# Side-chain recognition between a minibinder and a HotDog domain

The target is a HotDog ACOT-type domain-containing protein from Holzapfeliella floricola: MLMKETLVQYQFTVEESDLNSGGILFGGRLMAILDNTMASAAQTLTTARMVTGSVDTIRFMRPIDLGETITIRAQVLQTKKRVAEVLAAVYNSRNKLTNYAVFTFVTVDKEVILPTIESQTDIEELLQENFENRVNTREKTHQRVFKLLKKGDL

The starting design is a 64-residue minibinder: MTIDWENLEETARRQVARLRREGVSDEDEQLRIMERMFGHLAELVDDPADLERMRAIPERFVRE

Predicted starting complex, target first:
């Protein structure tokens, strides 16, 4: 499956009800928009339900003001078994990158094996680079923290 | 929040065309994928009329 075939693009214009007390787009609102847009991209892979497994990175680089039209572009970078890594990029009306995010989604059907993602461009290939290492590093960190939390000691 | 419907409809067209190119010729299977995709986006929608329009996209583009 080609990376471009997983593309979901969501555009909207910021209204007063979307703002925080500082008068810019509420970060919690943006996180909800990211999660649902990125889940929609993961859902292109399968008829099985996909759910958020982890929030791996969210970067906030520019504020988003009232009345701005923003574009979110979400694509699946790669899969392994039931897991999909999704990248989202957020652009303002001047086409400036305001945010990006990397989330991991998991199919709830344990018997599903997701299709692999083929890169077609040098940029796509670079985005896929070190995927296995990223997955392994995140898993090691998770297992360490989870084991400590199960002991009940903070 | 004001939705850009033209952009969403273009996404829907691309996805139906992709599913057909990949040999997913069964409209019910196409509809299941599309309903899950747009179901995620529908969770962002507060306005009842916009929600109804969002939820109608899968059938409208699969059956077209």

The site spans a target strand around Tyr10, a helix around Ser40 and the loop containing Thr47. The binder's N-terminal loop and first helix meet the strand, while its second helix lies against the target helix. All structures and outcomes here are computational predictions, not experimental measurements.

## 1. Ile33Trp

Ile33Trp is predicted to make the binder bind better. In the second helix, isoleucine touches only target Thr47, whereas tryptophan spreads across Thr44, Leu45, Thr46 and Thr47. The broad ring probably buries more of this helix-to-loop junction. The edit is kept.

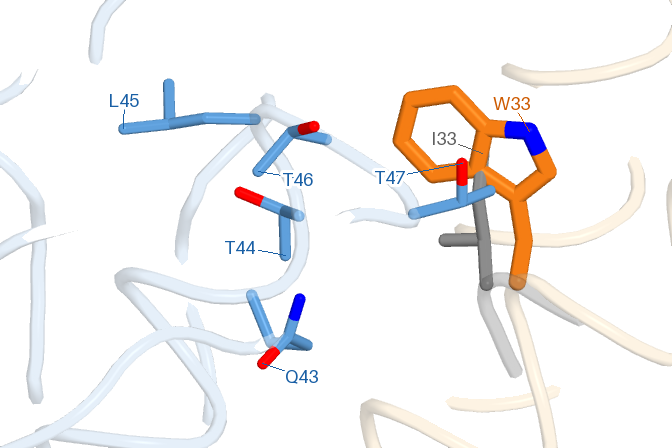
Ile33Trp beside target Gln43 through Thr47, with the old side chain gray, the new one orange and target residues blue. Dashes in these pictures mark polar contacts in a single prediction; some don't hold up in repeat predictions, and the text doesn't count them.

## 2. Asp4Gln

Asp4Gln is likely an improvement. Both residues pair their backbone with target Gln11, but glutamine also reaches Phe12 and hydrogen-bonds to Thr13. Its longer, neutral side chain appears to tie the binder's loop to more of the strand. This edit is also carried forward.

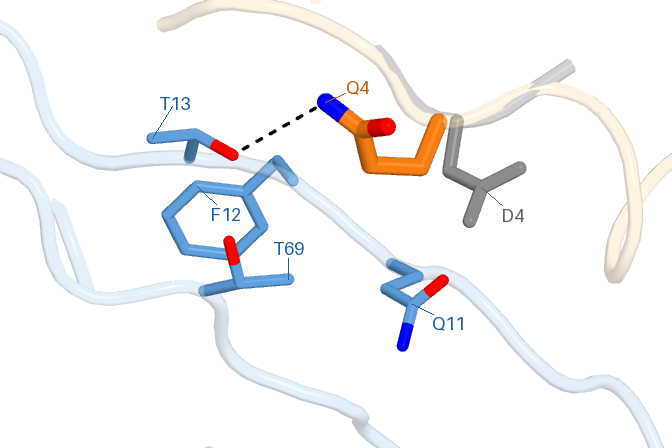
Asp4Gln with target Gln11, Phe12, Thr13 and Thr69.

## 3. Asn7Ala

Predicted engagement by the Asn7Ala variant persists about unchanged. Alanine in the first helix rests against target Gln9 as asparagine does, suggesting that the amide adds little. The edit is not adopted at this step.

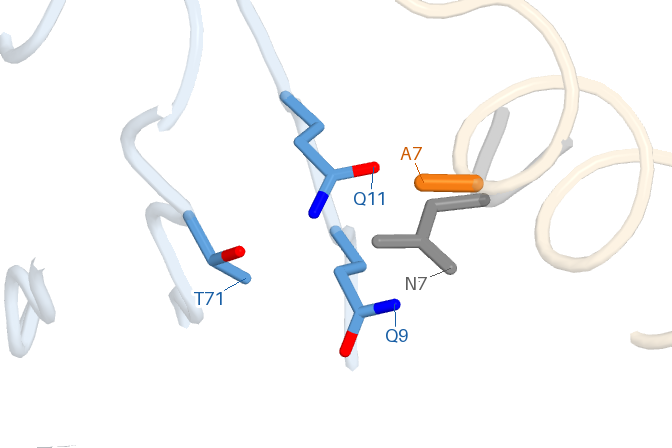
Asn7Ala with target Gln9, Gln11 and Thr71.

## 4. Ile3Pro

The binder bearing Ile3Pro is expected to engage less tightly than the best design so far. Isoleucine lies against target Tyr10, which proline only grazes. Binder Gln4 also loses target Phe12, and binder Thr11 its hydrogen bond to the Gln9 backbone. Proline's constrained ring may unsettle the loop's fit. Ile3 stays.

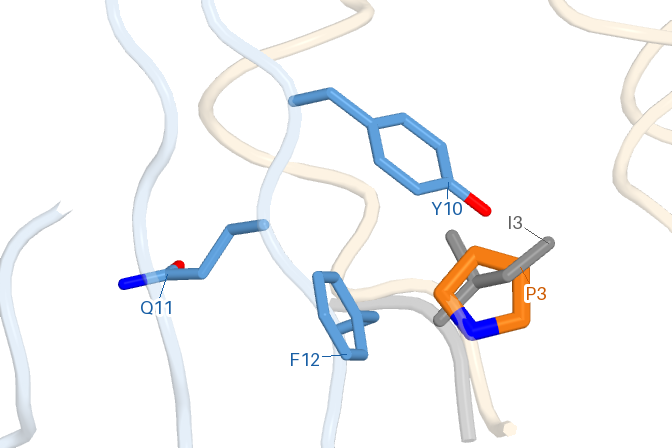
Ile3Pro with target Tyr10, Gln11 and Phe12.

## 5. Thr11Val

Thr11Val makes little difference to predicted binding. Replacing the hydroxyl with a methyl removes a hydrogen bond to the target's Gln9 backbone, but valine touches both Val8 and Gln9. Nonpolar contact may offset the lost bond. Thr11 is retained.

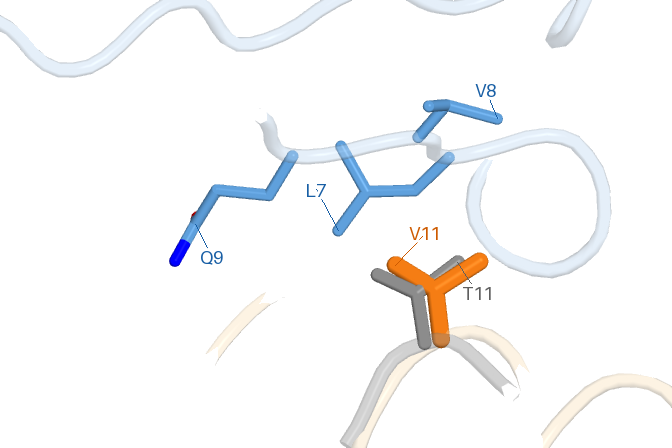
Thr11Val with target Leu7, Val8 and Gln9.

## 6. His40Leu

His40Leu is likely a setback. Both second-helix residues sit against target Ala39, Ser40 and Gln43, but only histidine hydrogen-bonds to Gln43. A new backbone bond to target Asn36 apparently does not compensate for losing that polar partnership. His40 stays.

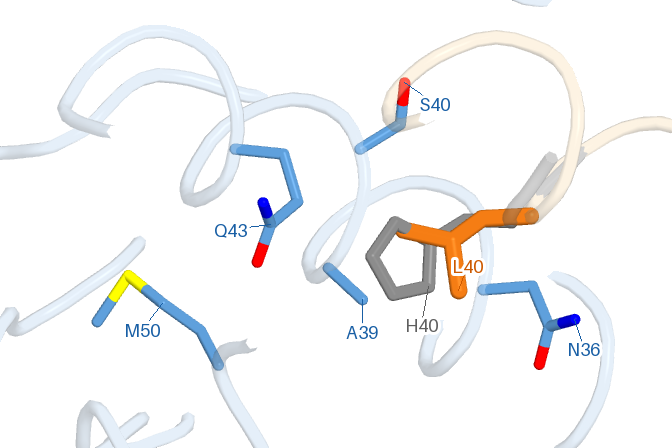
His40Leu with target Asn36, Ala39, Ser40, Gln43 and Met50.

## 7. Thr11Ile + Arg14Lys + Glu22Phe + Phe38Trp

Predicted engagement by the Thr11Ile + Arg14Lys + Glu22Phe + Phe38Trp variant wanes sharply. Ile11 touches target Gln9 but loses the backbone hydrogen bond and the Val8 contact. Lys14 gives up arginine's hold on target Leu7, including another backbone bond. Phe22 replaces a charge repulsion with contact at target Glu5, while position 38 remains marginal to the interface.

Weaker anchoring of the first helix is plausible, but no single edit can be blamed. The set is discarded.

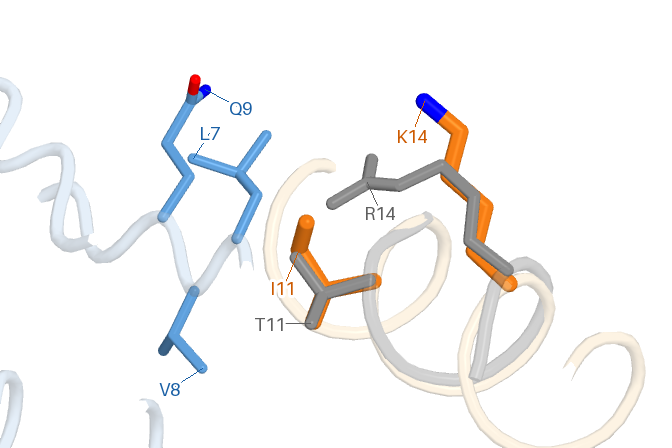
Thr11Ile and Arg14Lys with target Leu7, Val8 and Gln9.

## 8. Arg36His

The Arg36His binder is modelled as engaging less tightly than the best design so far. From the second helix, histidine preserves arginine's contact with target Gln43 and its hydrogen bond to the Thr47 backbone, and adds contact with Thr47. These contacts do not explain the decline. Arg36 stays.

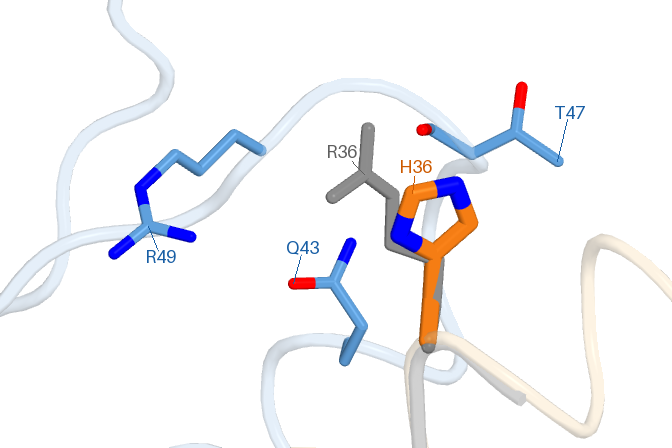
Arg36His with target Gln43, Thr47 and Arg49.

## 9. Leu44Gln

Leu44Gln leaves predicted binding much the same. Leucine, in the second helix, meets target Ala32, Ile33 and Asn36. Glutamine exchanges Ala32 for Tyr10 and hydrogen-bonds to Asn36, so this mixed surface seems to accept either chemistry. Leu44 is retained.

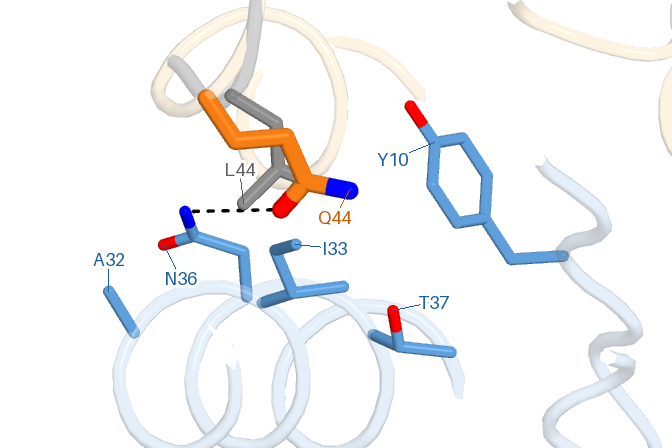
Leu44Gln with target Tyr10, Ala32, Ile33, Asn36 and Thr37.

## 10. Gln15Arg

Gln15Arg is likely a change for the worse. Glutamine in the first helix hydrogen-bonds to the target's Glu5 backbone, while arginine turns to the Thr44 backbone. Binder Arg18 gains a salt bridge to target Glu5, but binder Thr11 loses its hold on Val8 and Gln9. The longer side chain may draw the helix off the strand. Gln15 stays.

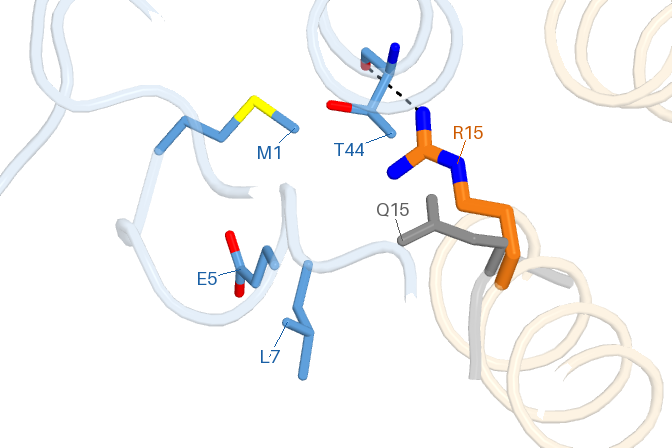
Gln15Arg with target Met1, Glu5, Leu7 and Thr44.

## 11. Leu44Tyr

Modelled engagement by the Leu44Tyr variant holds about steady. Tyrosine keeps target Ala32 and Asn36 but loses Ile33. Together with glutamine, this suggests a tolerant position where extra bulk brings no advantage. The edit is not kept.

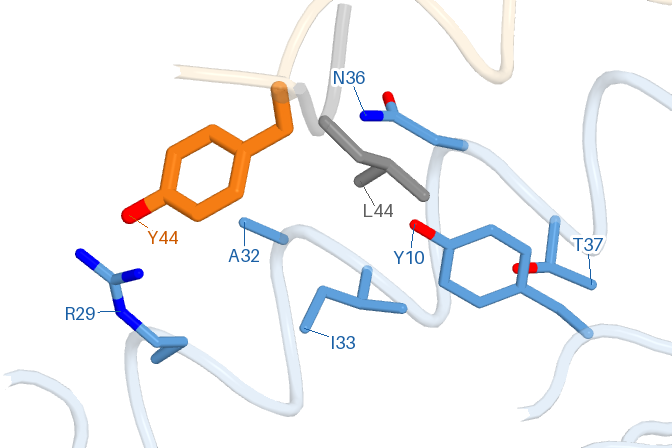
Leu44Tyr with target Tyr10, Arg29, Ala32, Ile33, Asn36 and Thr37.

## 12. Arg36Ser

The binder bearing Arg36Ser is expected to engage about as tightly as the best design so far. Serine still touches target Gln43 but lacks the bond to the Thr47 backbone, while binder Glu43 gains a salt bridge to target Arg49. The lost bond may be minor or compensated. Arg36 remains.

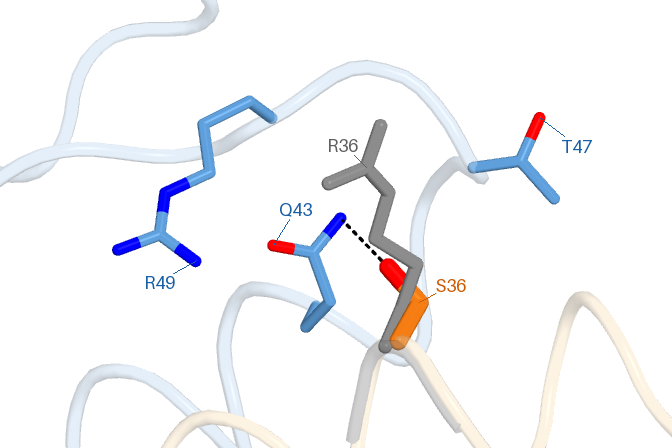
Arg36Ser with target Gln43, Thr47 and Arg49.

## 13. Ile3Gly + Leu8Met + Arg36Tyr + Glu43Lys

Ile3Gly + Leu8Met + Arg36Tyr + Glu43Lys makes predicted binding far worse. Positions 3 and 8 both lose target Tyr10, and binder Met1 loses Tyr10, Phe12 and its bond to Asp18. Tyr36 touches target Gln43 and Thr47 without the backbone hydrogen bond, and Lys43 gains contact with target Asn36.

Uncovering the target's aromatic patch is a plausible cause, although the edits cannot be separated. None is kept.

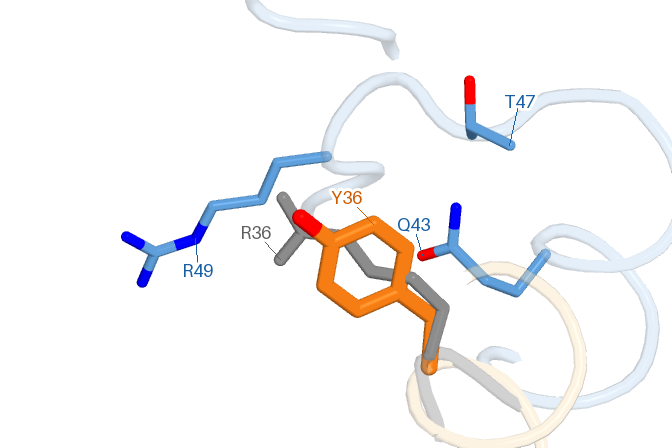
Arg36Tyr with target Gln43, Thr47 and Arg49.

## 14. Thr2Lys + Asn7Ala + Leu8Thr + Met37Ile

Thr2Lys + Asn7Ala + Leu8Thr + Met37Ile is likely an improvement. Lys2 keeps the backbone pairing with target Thr13 and lies against Glu15, giving up threonine's hydrogen bonds there. Ala7 still meets target Gln9, while Thr8 largely withdraws from Tyr10. Ile37 preserves methionine's contacts with target Ser40, Gln43 and Thr44. Elsewhere, binder Met1 regains a backbone bond to target Glu15.

Lysine may suit the acidic neighbor, but the contacts offer no clear explanation, and Asn7Ala alone was neutral. All four edits are carried forward.

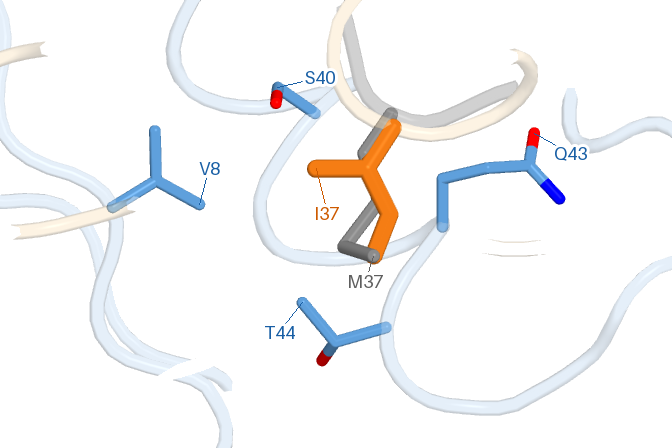
Met37Ile with target Val8, Ser40, Gln43 and Thr44.

## 15. Arg36Lys

Computed engagement by the Arg36Lys variant is essentially unchanged. Arginine now sits near the like charge of target Arg49. Lysine avoids that approach and keeps the Gln43 contact and Thr47 backbone bond, without evident benefit. Arg36 stays.

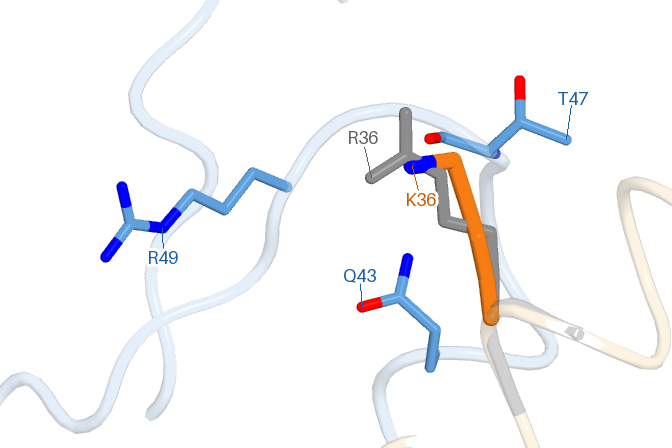
Arg36Lys with target Gln43, Thr47 and Arg49.

## 16. His40Ile

The His40Ile binder is predicted to engage less tightly than the best design so far. Isoleucine adds contact with target Asn36 but, like leucine, cannot hydrogen-bond to Gln43. Binder Ile3 also loses target Tyr10. More nonpolar contact seems a poor substitute for the bond, and His40 stays.

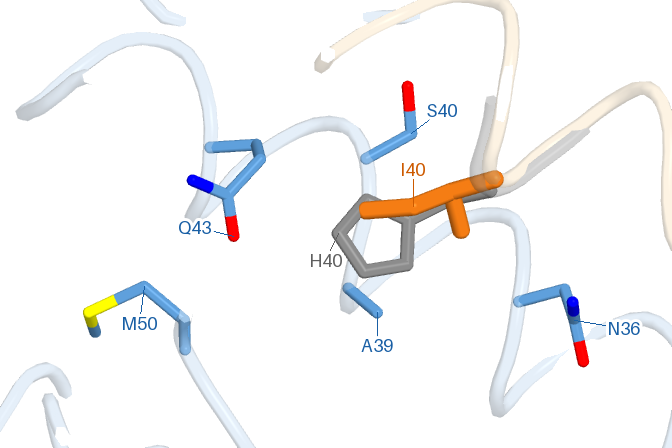
His40Ile with target Asn36, Ala39, Ser40, Gln43 and Met50.

## 17. His40Phe

His40Phe makes predicted binding worse. Phenylalanine supplies a flat ring and preserves every histidine contact except the hydrogen bond to target Gln43. This points to histidine's ring nitrogens, more than its shape, as the useful feature. The edit is dropped.

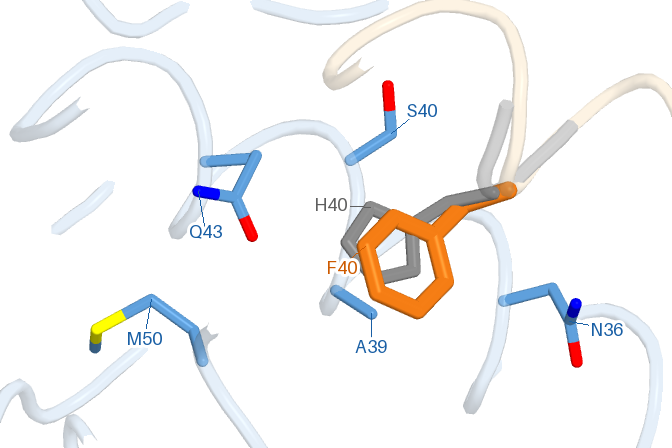
His40Phe with target Asn36, Ala39, Ser40, Gln43 and Met50.

## 18. Arg36Glu

Arg36Glu is likely a wash. Glutamate removes the repulsion with target Arg49 but forms no salt bridge to it, and loses the Thr47 backbone bond while still touching Gln43. With serine and lysine also neutral, charge seems to matter little here. Arg36 remains.

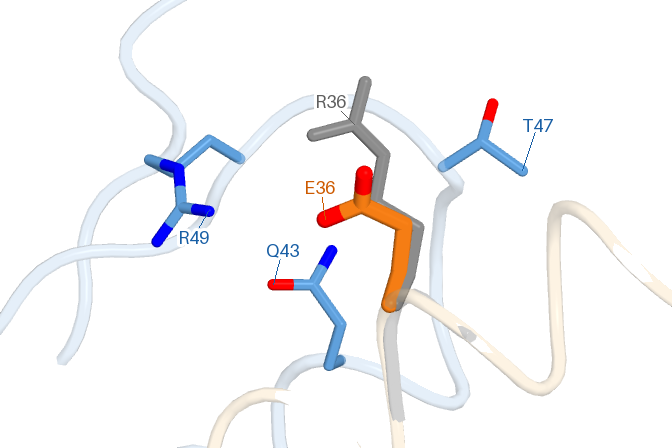
Arg36Glu with target Gln43, Thr47 and Arg49.

## What the target wants from a binder

The best design overall comes from step 14 and carries Thr2Lys + Asp4Gln + Asn7Ala + Leu8Thr + Ile33Trp + Met37Ile. It is predicted to bind far better than the start, with a confidently modelled interface.

Its sequence is: MKIQWEATEETARRQVARLRREGVSDEDEQLRWMERIFGHLAELVDDPADLERMRAIPERFVRE

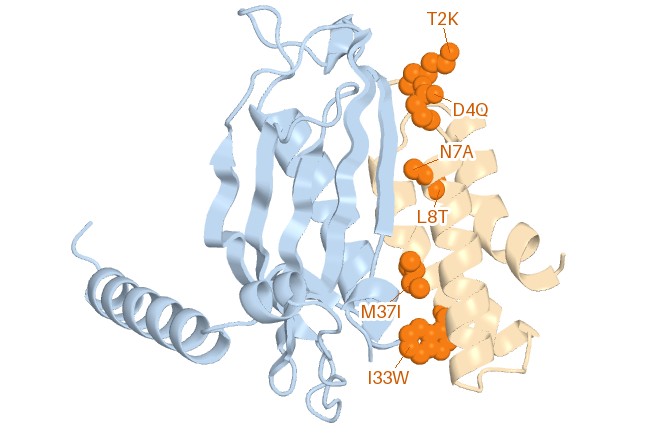
The final complex, with the target pale blue, the binder pale orange and side chains that differ from the start as orange spheres.

Along the target strand, the predictions favor a loop that pairs its backbone with Gln11 and Thr13. Hydrophobic binder Met1 and Ile3 cover target Tyr10, and binder Gln4 offers a long polar side chain to Thr13. In the first helix, glutamine at position 15 is preferred to arginine.

In the second helix, the predictions favor a broad aromatic at binder position 33, covering target Thr44 through Thr47, and histidine at 40, hydrogen-bonding to target Gln43. There is latitude elsewhere in the binder: position 7 accepts asparagine or alanine, 11 threonine or valine, 44 leucine, glutamine or tyrosine, and 36 arginine, lysine, serine or glutamate.

The predictions disfavor proline at binder position 3, histidine at 36 and nonpolar replacements at 40. More tentatively, they argue against combined edits that uncover target Tyr10 and Phe12 or remove hydrogen bonds to the backbone of Leu7 and Gln9.